# Reading an Interface: A Small Helical Binder on a Winged Helix-Turn-Helix Regulator

## The starting pose

The target is a winged helix-turn-helix transcriptional regulator from Micrococcales, a member of a fold family best known for binding DNA. The stretch used here may be one domain of the full protein.

Target sequence: MTVVPETGECAPTTAHAISSDAAAMVAGTLKAMADPLRLRMLSAIAADPRGECCVCDLAELADVSQPTVSHHLKVLREADLLLSERRGTWVYYRIAPARRDAVTDLLSTFATAATPDAGEVNALTSS

The binder is a 66-residue miniprotein built mainly from helices.

Starting design: SSEEYDIAEFFHDEYGLDPDSEGDKRYLEDMFKALLKDGVLSEESFEEALEAMEEVFEEMRRKKNQ

This is the structural model for those sequences.
Amino acid sequence: MTVVPETGECAPTTAHAISSDAAAMVAGTLKAMADPLRLRMLSAIAADPRGECCVCDLAELADVSQPTVSHHLKVLREADLLLSERRGTWVYYRIAPARRDAVTDLLSTFATAATPDAGEVNALTSS
Amino acid sequence: SSEEYDIAEFFHDEYGLDPDSEGDKRYLEDMFKALLKDGVLSEESFEEALEAMEEVFEEMRRKKNQ
């Protein structure tokens, strides 16, 4: 059973607020994502059927050198958003579930936030 | 600077470079040139990265010999 705040004057929204520690962690992850190239690389990794990409595949996508891709992957890995595995001369990258879920959970609160009675809850997403 | 040192150390470790190899040192220099060409490094940061590379290779040689 969940405690539902009384509707009216002072509904406490802080009962659903992210903690200070979680906010700091998610903010760090979002800062690491805040680059058009890094977003494109994350999208490619997430869309891959096996959920992983190597540096060379990402370099072709972004039309930049492999060292440049590696640098951007380093930024994402240091924010704990990516996991890596060396397979011979190549390193493969996958999205780390814990950080992905933390960011997704925060962002989903925007999607489930109460909206004014405007009736505009259409799915505008997708390709 | 500490940012360029971190970059140099990252590439040294991730690419398994041998701190005693002149060929591997030139390989890292070529990686920094690619970063410069792609706009990740400015010309100033590139020069700092080359200095940091020397520091990283010296440190890794020291650890290897200890």

In the starting pose, two binder helices lie against the target, mostly around the helical stretch that begins near its P67. From binder helix 1, F10 packs against target residues S70 and K74, while F11 packs against P67, S70 and H71. Y15 hydrogen-bonds to S70, and the backbone of E14 hydrogen-bonds to R86 on a target strand. From binder helix 2, M31, A34 and L35 all pack against P67, and L35 also reaches T68. D38 hydrogen-bonds to S65 and T68, and V40, in the loop just after the helix, packs against T68 and H71.

Both the structures and the outcomes here are computed: a model scores predicted interfaces, and nothing is measured. Each step makes one substitution in the baseline, the best design so far, and asks how the prediction changes.

## The connecting loop and the P67 contacts

Start away from the target, at S21 in the loop between the binder's two helices. Would the binder hold on more firmly with S21D? No, it is predicted to hold about as firmly as before, so the baseline stays. S21 has no steady contact with the target, and neither does D21. The substitution adds a negative charge, but probably too far from the target to matter much.

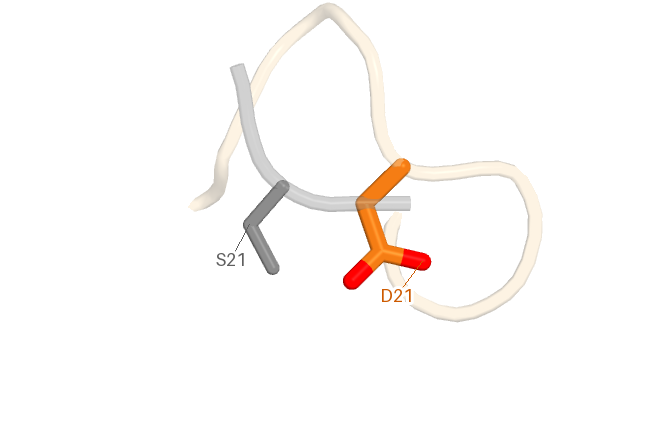
Close-up of S21D, with the old side chain in gray and the new one in orange; no target residue is close enough to be drawn in blue. Throughout, dashed lines are the polar contacts of just the one model drawn; some don't hold up in repeat predictions, and the text doesn't count them.

Now move into helix 1, where F11 packs against the target's P67, S70 and H71. How would you summarise the binding consequence of F11P? Strongly reduced binding, by prediction, and the baseline is kept. The model no longer settles on a trustworthy interface, so P11's own contacts can't be read. Proline fits poorly inside a helix and lacks phenylalanine's aromatic ring, so the loss may come from the backbone, the side chain or both.

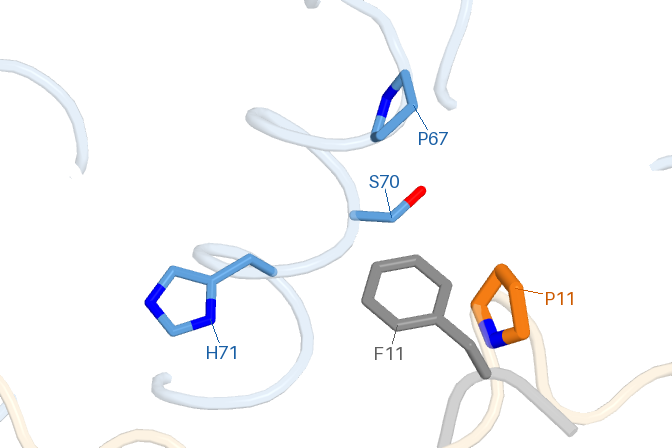
Close-up of F11P, with the target's P67, S70 and H71.

Helix 2 offers a similar test at L35, which packs against the target's P67 and T68. True or false: with L35P, the binder no longer binds the target as well as the baseline? True; it is predicted to bind far less well, and L35 remains. Again the model gives no reliable placement for the new residue. Proline probably disturbs this helix too, which leaves open how much the leucine side chain itself matters.

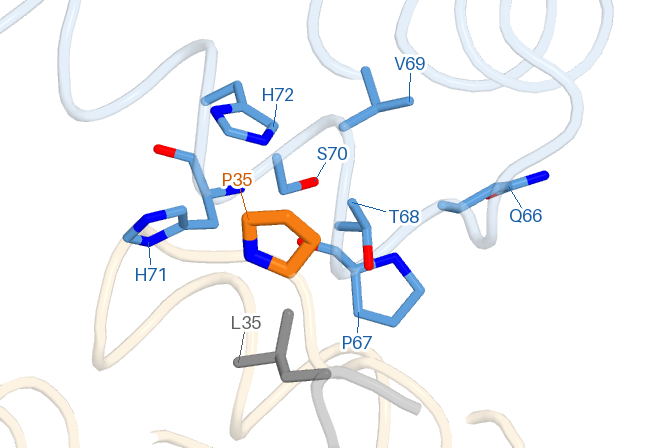
Close-up of L35P, laid onto the earlier design's pose, with target residues including P67, T68 and H71.

A gentler change at the same position helps separate those possibilities. Is L35S enhancing, neutral or detrimental for affinity? Detrimental, and by a wide margin in the prediction, so the baseline is unchanged. Serine is much easier on a helix than proline, yet the confident interface is lost here as well. The likely reason is that serine is small and polar, and can't replace leucine's greasy packing against P67 and T68.

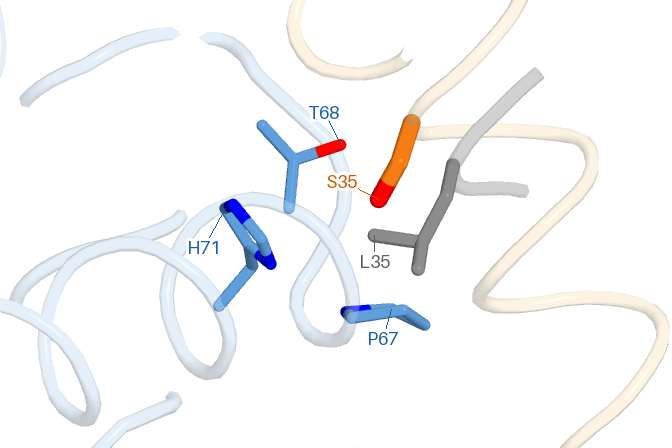
Close-up of L35S, with the target's P67, T68 and H71.

## Helix 1 and helix 2, side by side

Back on helix 1, F10 sits beside F11 and packs against the target's S70 and K74. Would F10T make the binder grip more firmly? No, less firmly, according to the model, and F10 stays in the baseline. No dependable set of contacts emerges for T10. Threonine is smaller than phenylalanine and has no ring, so it probably covers less of the surface around S70 and K74.

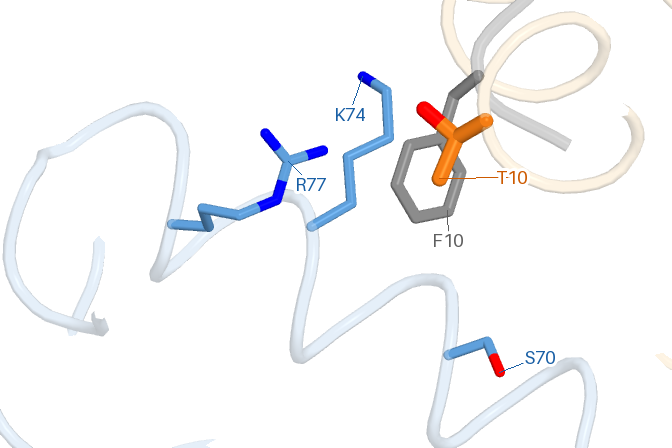
Close-up of F10T, with the target's S70, K74 and R77.

Return to L35, this time with a replacement that is still hydrophobic. What does L35V do to binding? It reduces it, the model predicts, and the baseline again carries forward. The new interface is too uncertain to say what V35 touches. Since valine keeps the greasy character but is shorter than leucine, size appears to matter here as well as polarity.

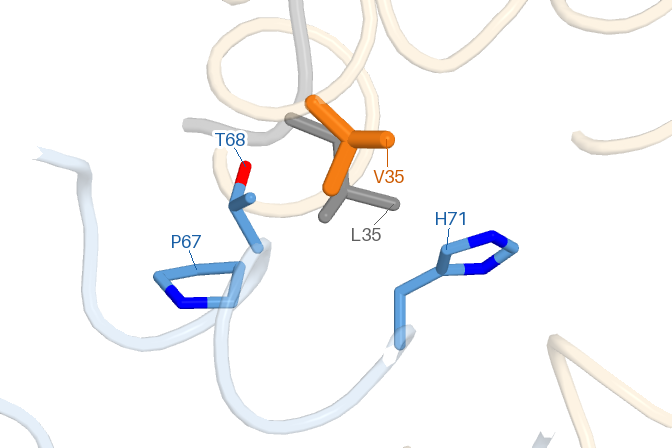
Close-up of L35V, with the target's P67, T68 and H71.

Next comes E14 on helix 1, whose backbone hydrogen-bonds to the target's R86. True or false: with E14D, the binder no longer binds as well as the baseline? True; predicted binding is weaker, and E14 is retained. This one is harder to explain. The substitution keeps the negative charge and only shortens the side chain, while the listed contact belongs to the backbone. With no confident interface for the variant, the contacts don't show why it does worse.

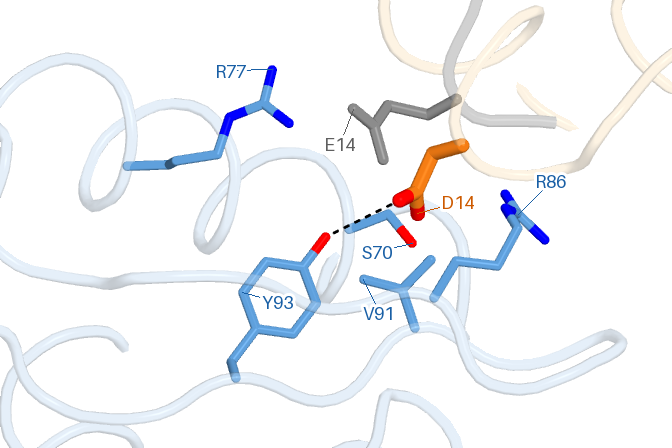
Close-up of E14D, with target residues including R86, V91 and Y93.

F10 can also be exchanged for a polar residue, in place of the ring that packs on the target's S70 and K74. How would you classify F10N: enhancing, neutral or detrimental? Detrimental, in the model's estimate, so the phenylalanine stays. N10's position against the target is not resolved with confidence. Asparagine is smaller and polar, and could hydrogen-bond in principle, but that possibility doesn't appear to make up for the lost aromatic packing.

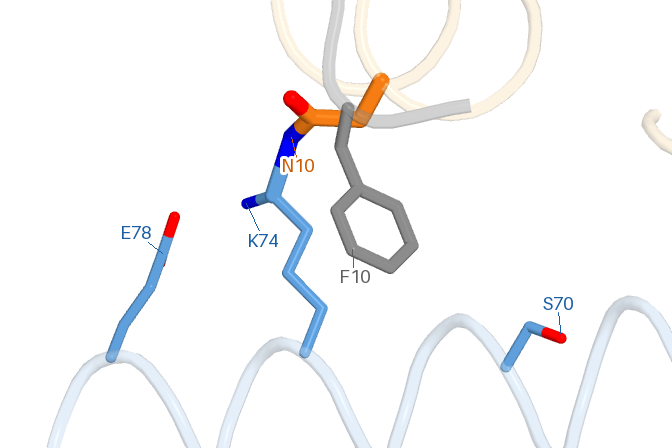
Close-up of F10N, with the target's S70, K74 and E78.

At F11, histidine makes an interesting replacement because it keeps an aromatic ring. Does F11H hold the target more tightly? No, far less tightly, the computation suggests, and the baseline doesn't move. F11's packing on P67, S70 and H71 gives way to an interface the model can't place reliably. Histidine's ring is smaller and more polar than phenylalanine's, so being aromatic is probably not enough at this position.

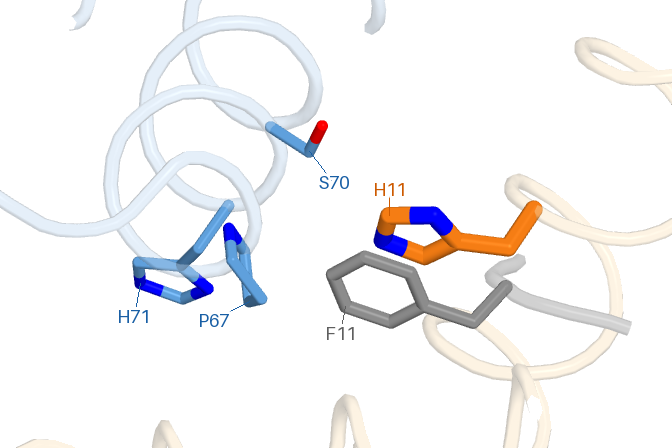
Close-up of F11H, with the target's P67, S70 and H71.

## The loop after helix 2 and the outer face of helix 1

Now look just past helix 2, where V40 packs against the target's T68 and H71. What is the consequence of V40I for binding? Much enhanced binding, by prediction, and V40I becomes part of the new baseline. I40 packs against the same two residues, T68 and H71. Elsewhere, D13 gains a backbone hydrogen bond to R86, while Y15 gains a hydrogen bond to Q66 and packing on S70. Isoleucine is slightly larger than valine and just as greasy, so it may fill this contact better, though how it relates to the distant gains is unclear.

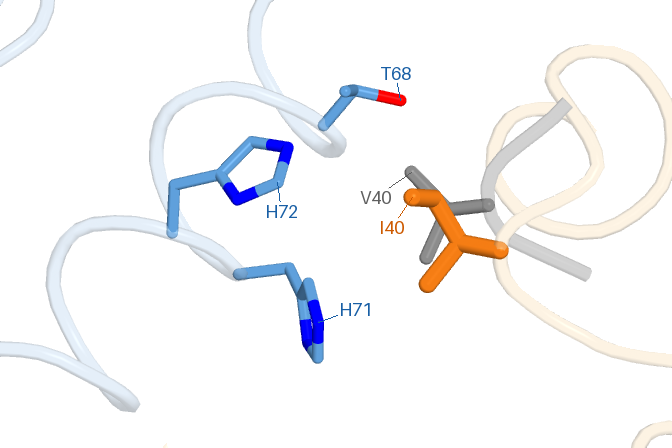
Close-up of V40I, with the target's T68, H71 and H72.

In this new baseline, F10 packs against the target's S70, K74 and R77. True or false: with F10W, the binder falls behind the baseline? True; it is predicted to bind less well, and F10 remains. This time the new contacts are visible. W10 packs on L73, K74 and R77, and its side chain hydrogen-bonds to the backbone of S70. However, Y15 loses its hydrogen bond to Q66. Tryptophan's extra bulk may cost more in the surrounding fit than its added contacts return.

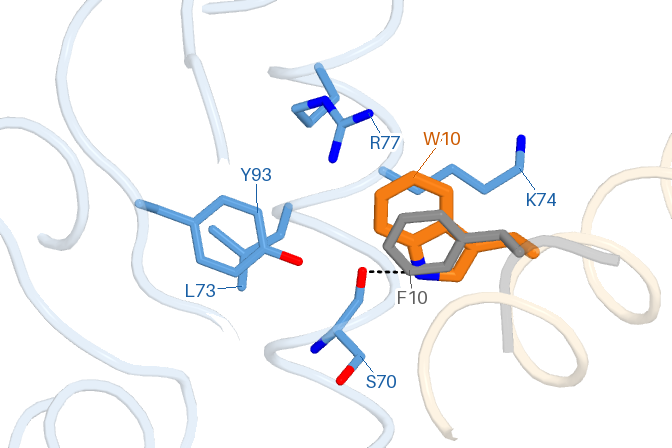
Close-up of F10W, with target residues including S70, L73, K74 and R77.

Two residues further along helix 1 is H12, which has no steady contact with the target. Is H12Y enhancing, neutral or detrimental? Enhancing, the model predicts, so H12Y joins V40I in the baseline. Yet Y12 makes no steady contact with the target either. The gain must be indirect if it is real, and the contacts don't reveal its source.

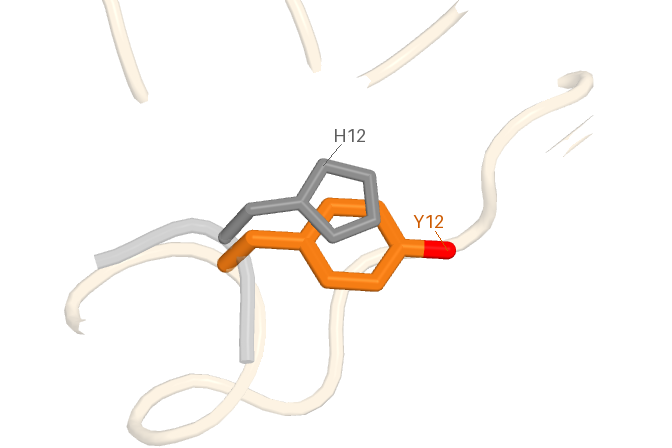
Close-up of H12Y; no target residue is close enough to be drawn.

Near the start of helix 1, the negatively charged D6 lies close to the target's E78, which is also negative. Would D6Q let the binder hold on more firmly? No, about as firmly as before, on the model's estimate, and D6 stays. Q6 removes the like-charge pairing but makes only marginal contact with K74 and E78. Relieving one unfavorable charge pair may simply be worth little without a solid new contact.

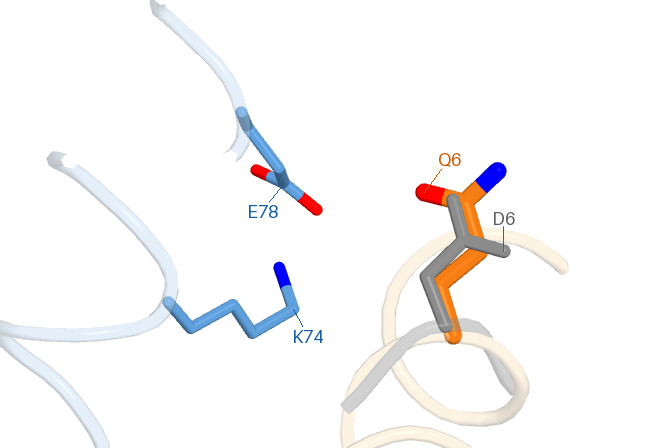
Close-up of D6Q, with the target's K74 and E78.

## The aromatic pair and L35 revisited

In the current baseline, F10 packs against S70, L73, K74 and R77 of the target. Two of those, K74 and R77, are positively charged, which makes an acidic substitution worth weighing. What would F10D do to binding? It would reduce it sharply, the model predicts, so F10 is kept. No trustworthy interface shows D10 pairing with either charge. The nearby positive charges apparently don't compensate for swapping a large aromatic ring for a small, charged side chain.

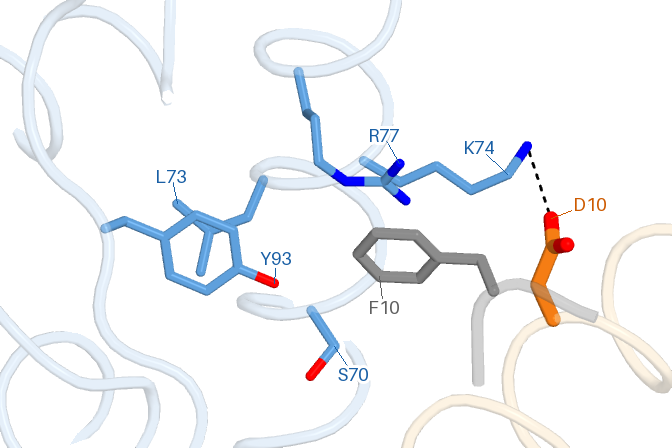
Close-up of F10D, with target residues including S70, L73, K74 and R77.

L35, still packed on the target's P67 and T68, can be given a long, positively charged side chain. True or false: L35R leaves the binder weaker than the baseline? True; much weaker, by prediction, and leucine stays. The model can't place R35 with confidence. Arginine has more reach than leucine, so length alone doesn't satisfy this spot; its charge is probably a poor match for a greasy contact.

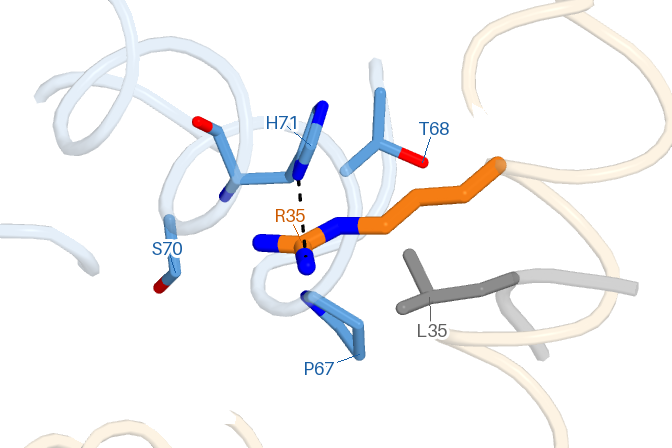
Close-up of L35R, with the target's P67, T68, S70 and H71.

F11 still packs on the target's P67, S70 and H71. Where does F11N fall: enhancing, neutral or detrimental? Strongly detrimental in the prediction, and the baseline is unchanged. N11 has no reliably modelled contacts. Asparagine is polar and has no aromatic ring, so it is probably a poor substitute for phenylalanine's broad, greasy surface.

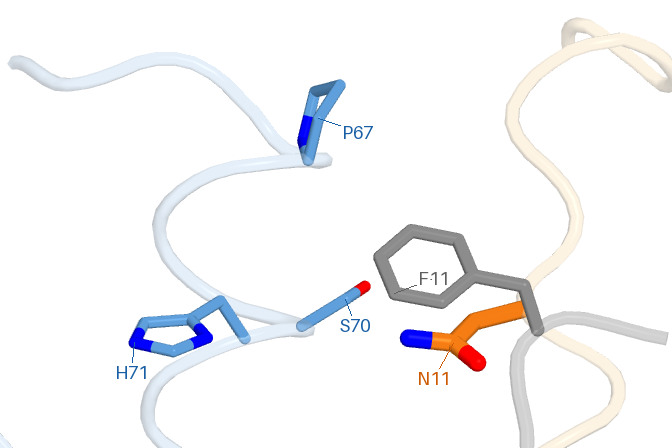
Close-up of F11N, with the target's P67, S70 and H71.

One more substitution trims F10 back to a single methyl group, removing the ring that packs on S70, L73, K74 and R77. Does F10A hold the target more firmly? No, far less firmly, the model suggests, so F10 stays in place. The interface around A10 isn't confidently resolved. Alanine suits a helix well and carries no charge, which points to the missing bulk as the likely problem.

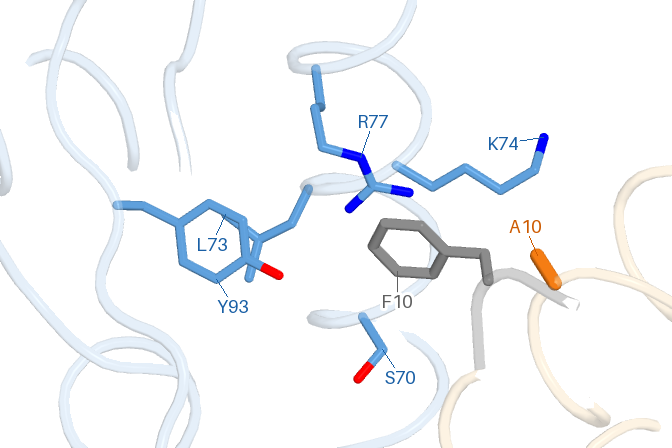
Close-up of F10A, with target residues including S70, L73, K74 and R77.

The best design overall is therefore the starting binder with V40I and H12Y, and its predicted binding is far better than the start's.

Final design: SSEEYDIAEFFYDEYGLDPDSEGDKRYLEDMFKALLKDGILSEESFEEALEAMEEVFEEMRRKKNQ

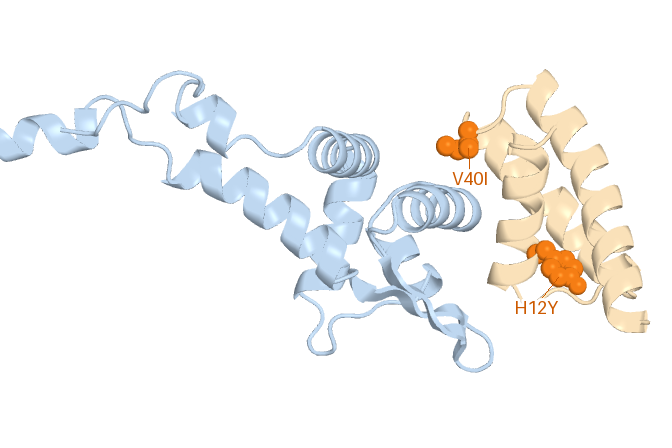
The whole final complex, with the target in pale blue, the binder in pale orange, and the side chains that differ from the start as orange spheres.

## What this target wants from a binder

The predictions favor a greasy, well-fitted surface against the target's helix from P67 to R77. On the binder, F10 and F11 supply the aromatic part. Position 10 favors phenylalanine over smaller, polar, acidic and even larger aromatic replacements. Position 11 favors it over proline, histidine and asparagine. At position 35, leucine does best against P67 and T68: valine, serine, arginine and proline are all predicted to weaken binding.

Position 40 favors isoleucine over valine beside T68 and H71. Tyrosine at position 12 is also favored, for reasons the contacts don't show, and glutamate at 14 is preferred to aspartate with the same caveat. Around this framework, D38 hydrogen-bonds to S65 and T68, and Y15 to Q66 and S70. These look worth preserving, although neither residue is tested by substitution.

What to avoid, on these predictions, is putting polar or charged side chains at 10, 11 or 35, or proline at 11 or 35. Nor is a nearby opposite charge, or the relief of a like one, a dependable route to improvement: F10D is predicted to do far worse, and D6Q changes little.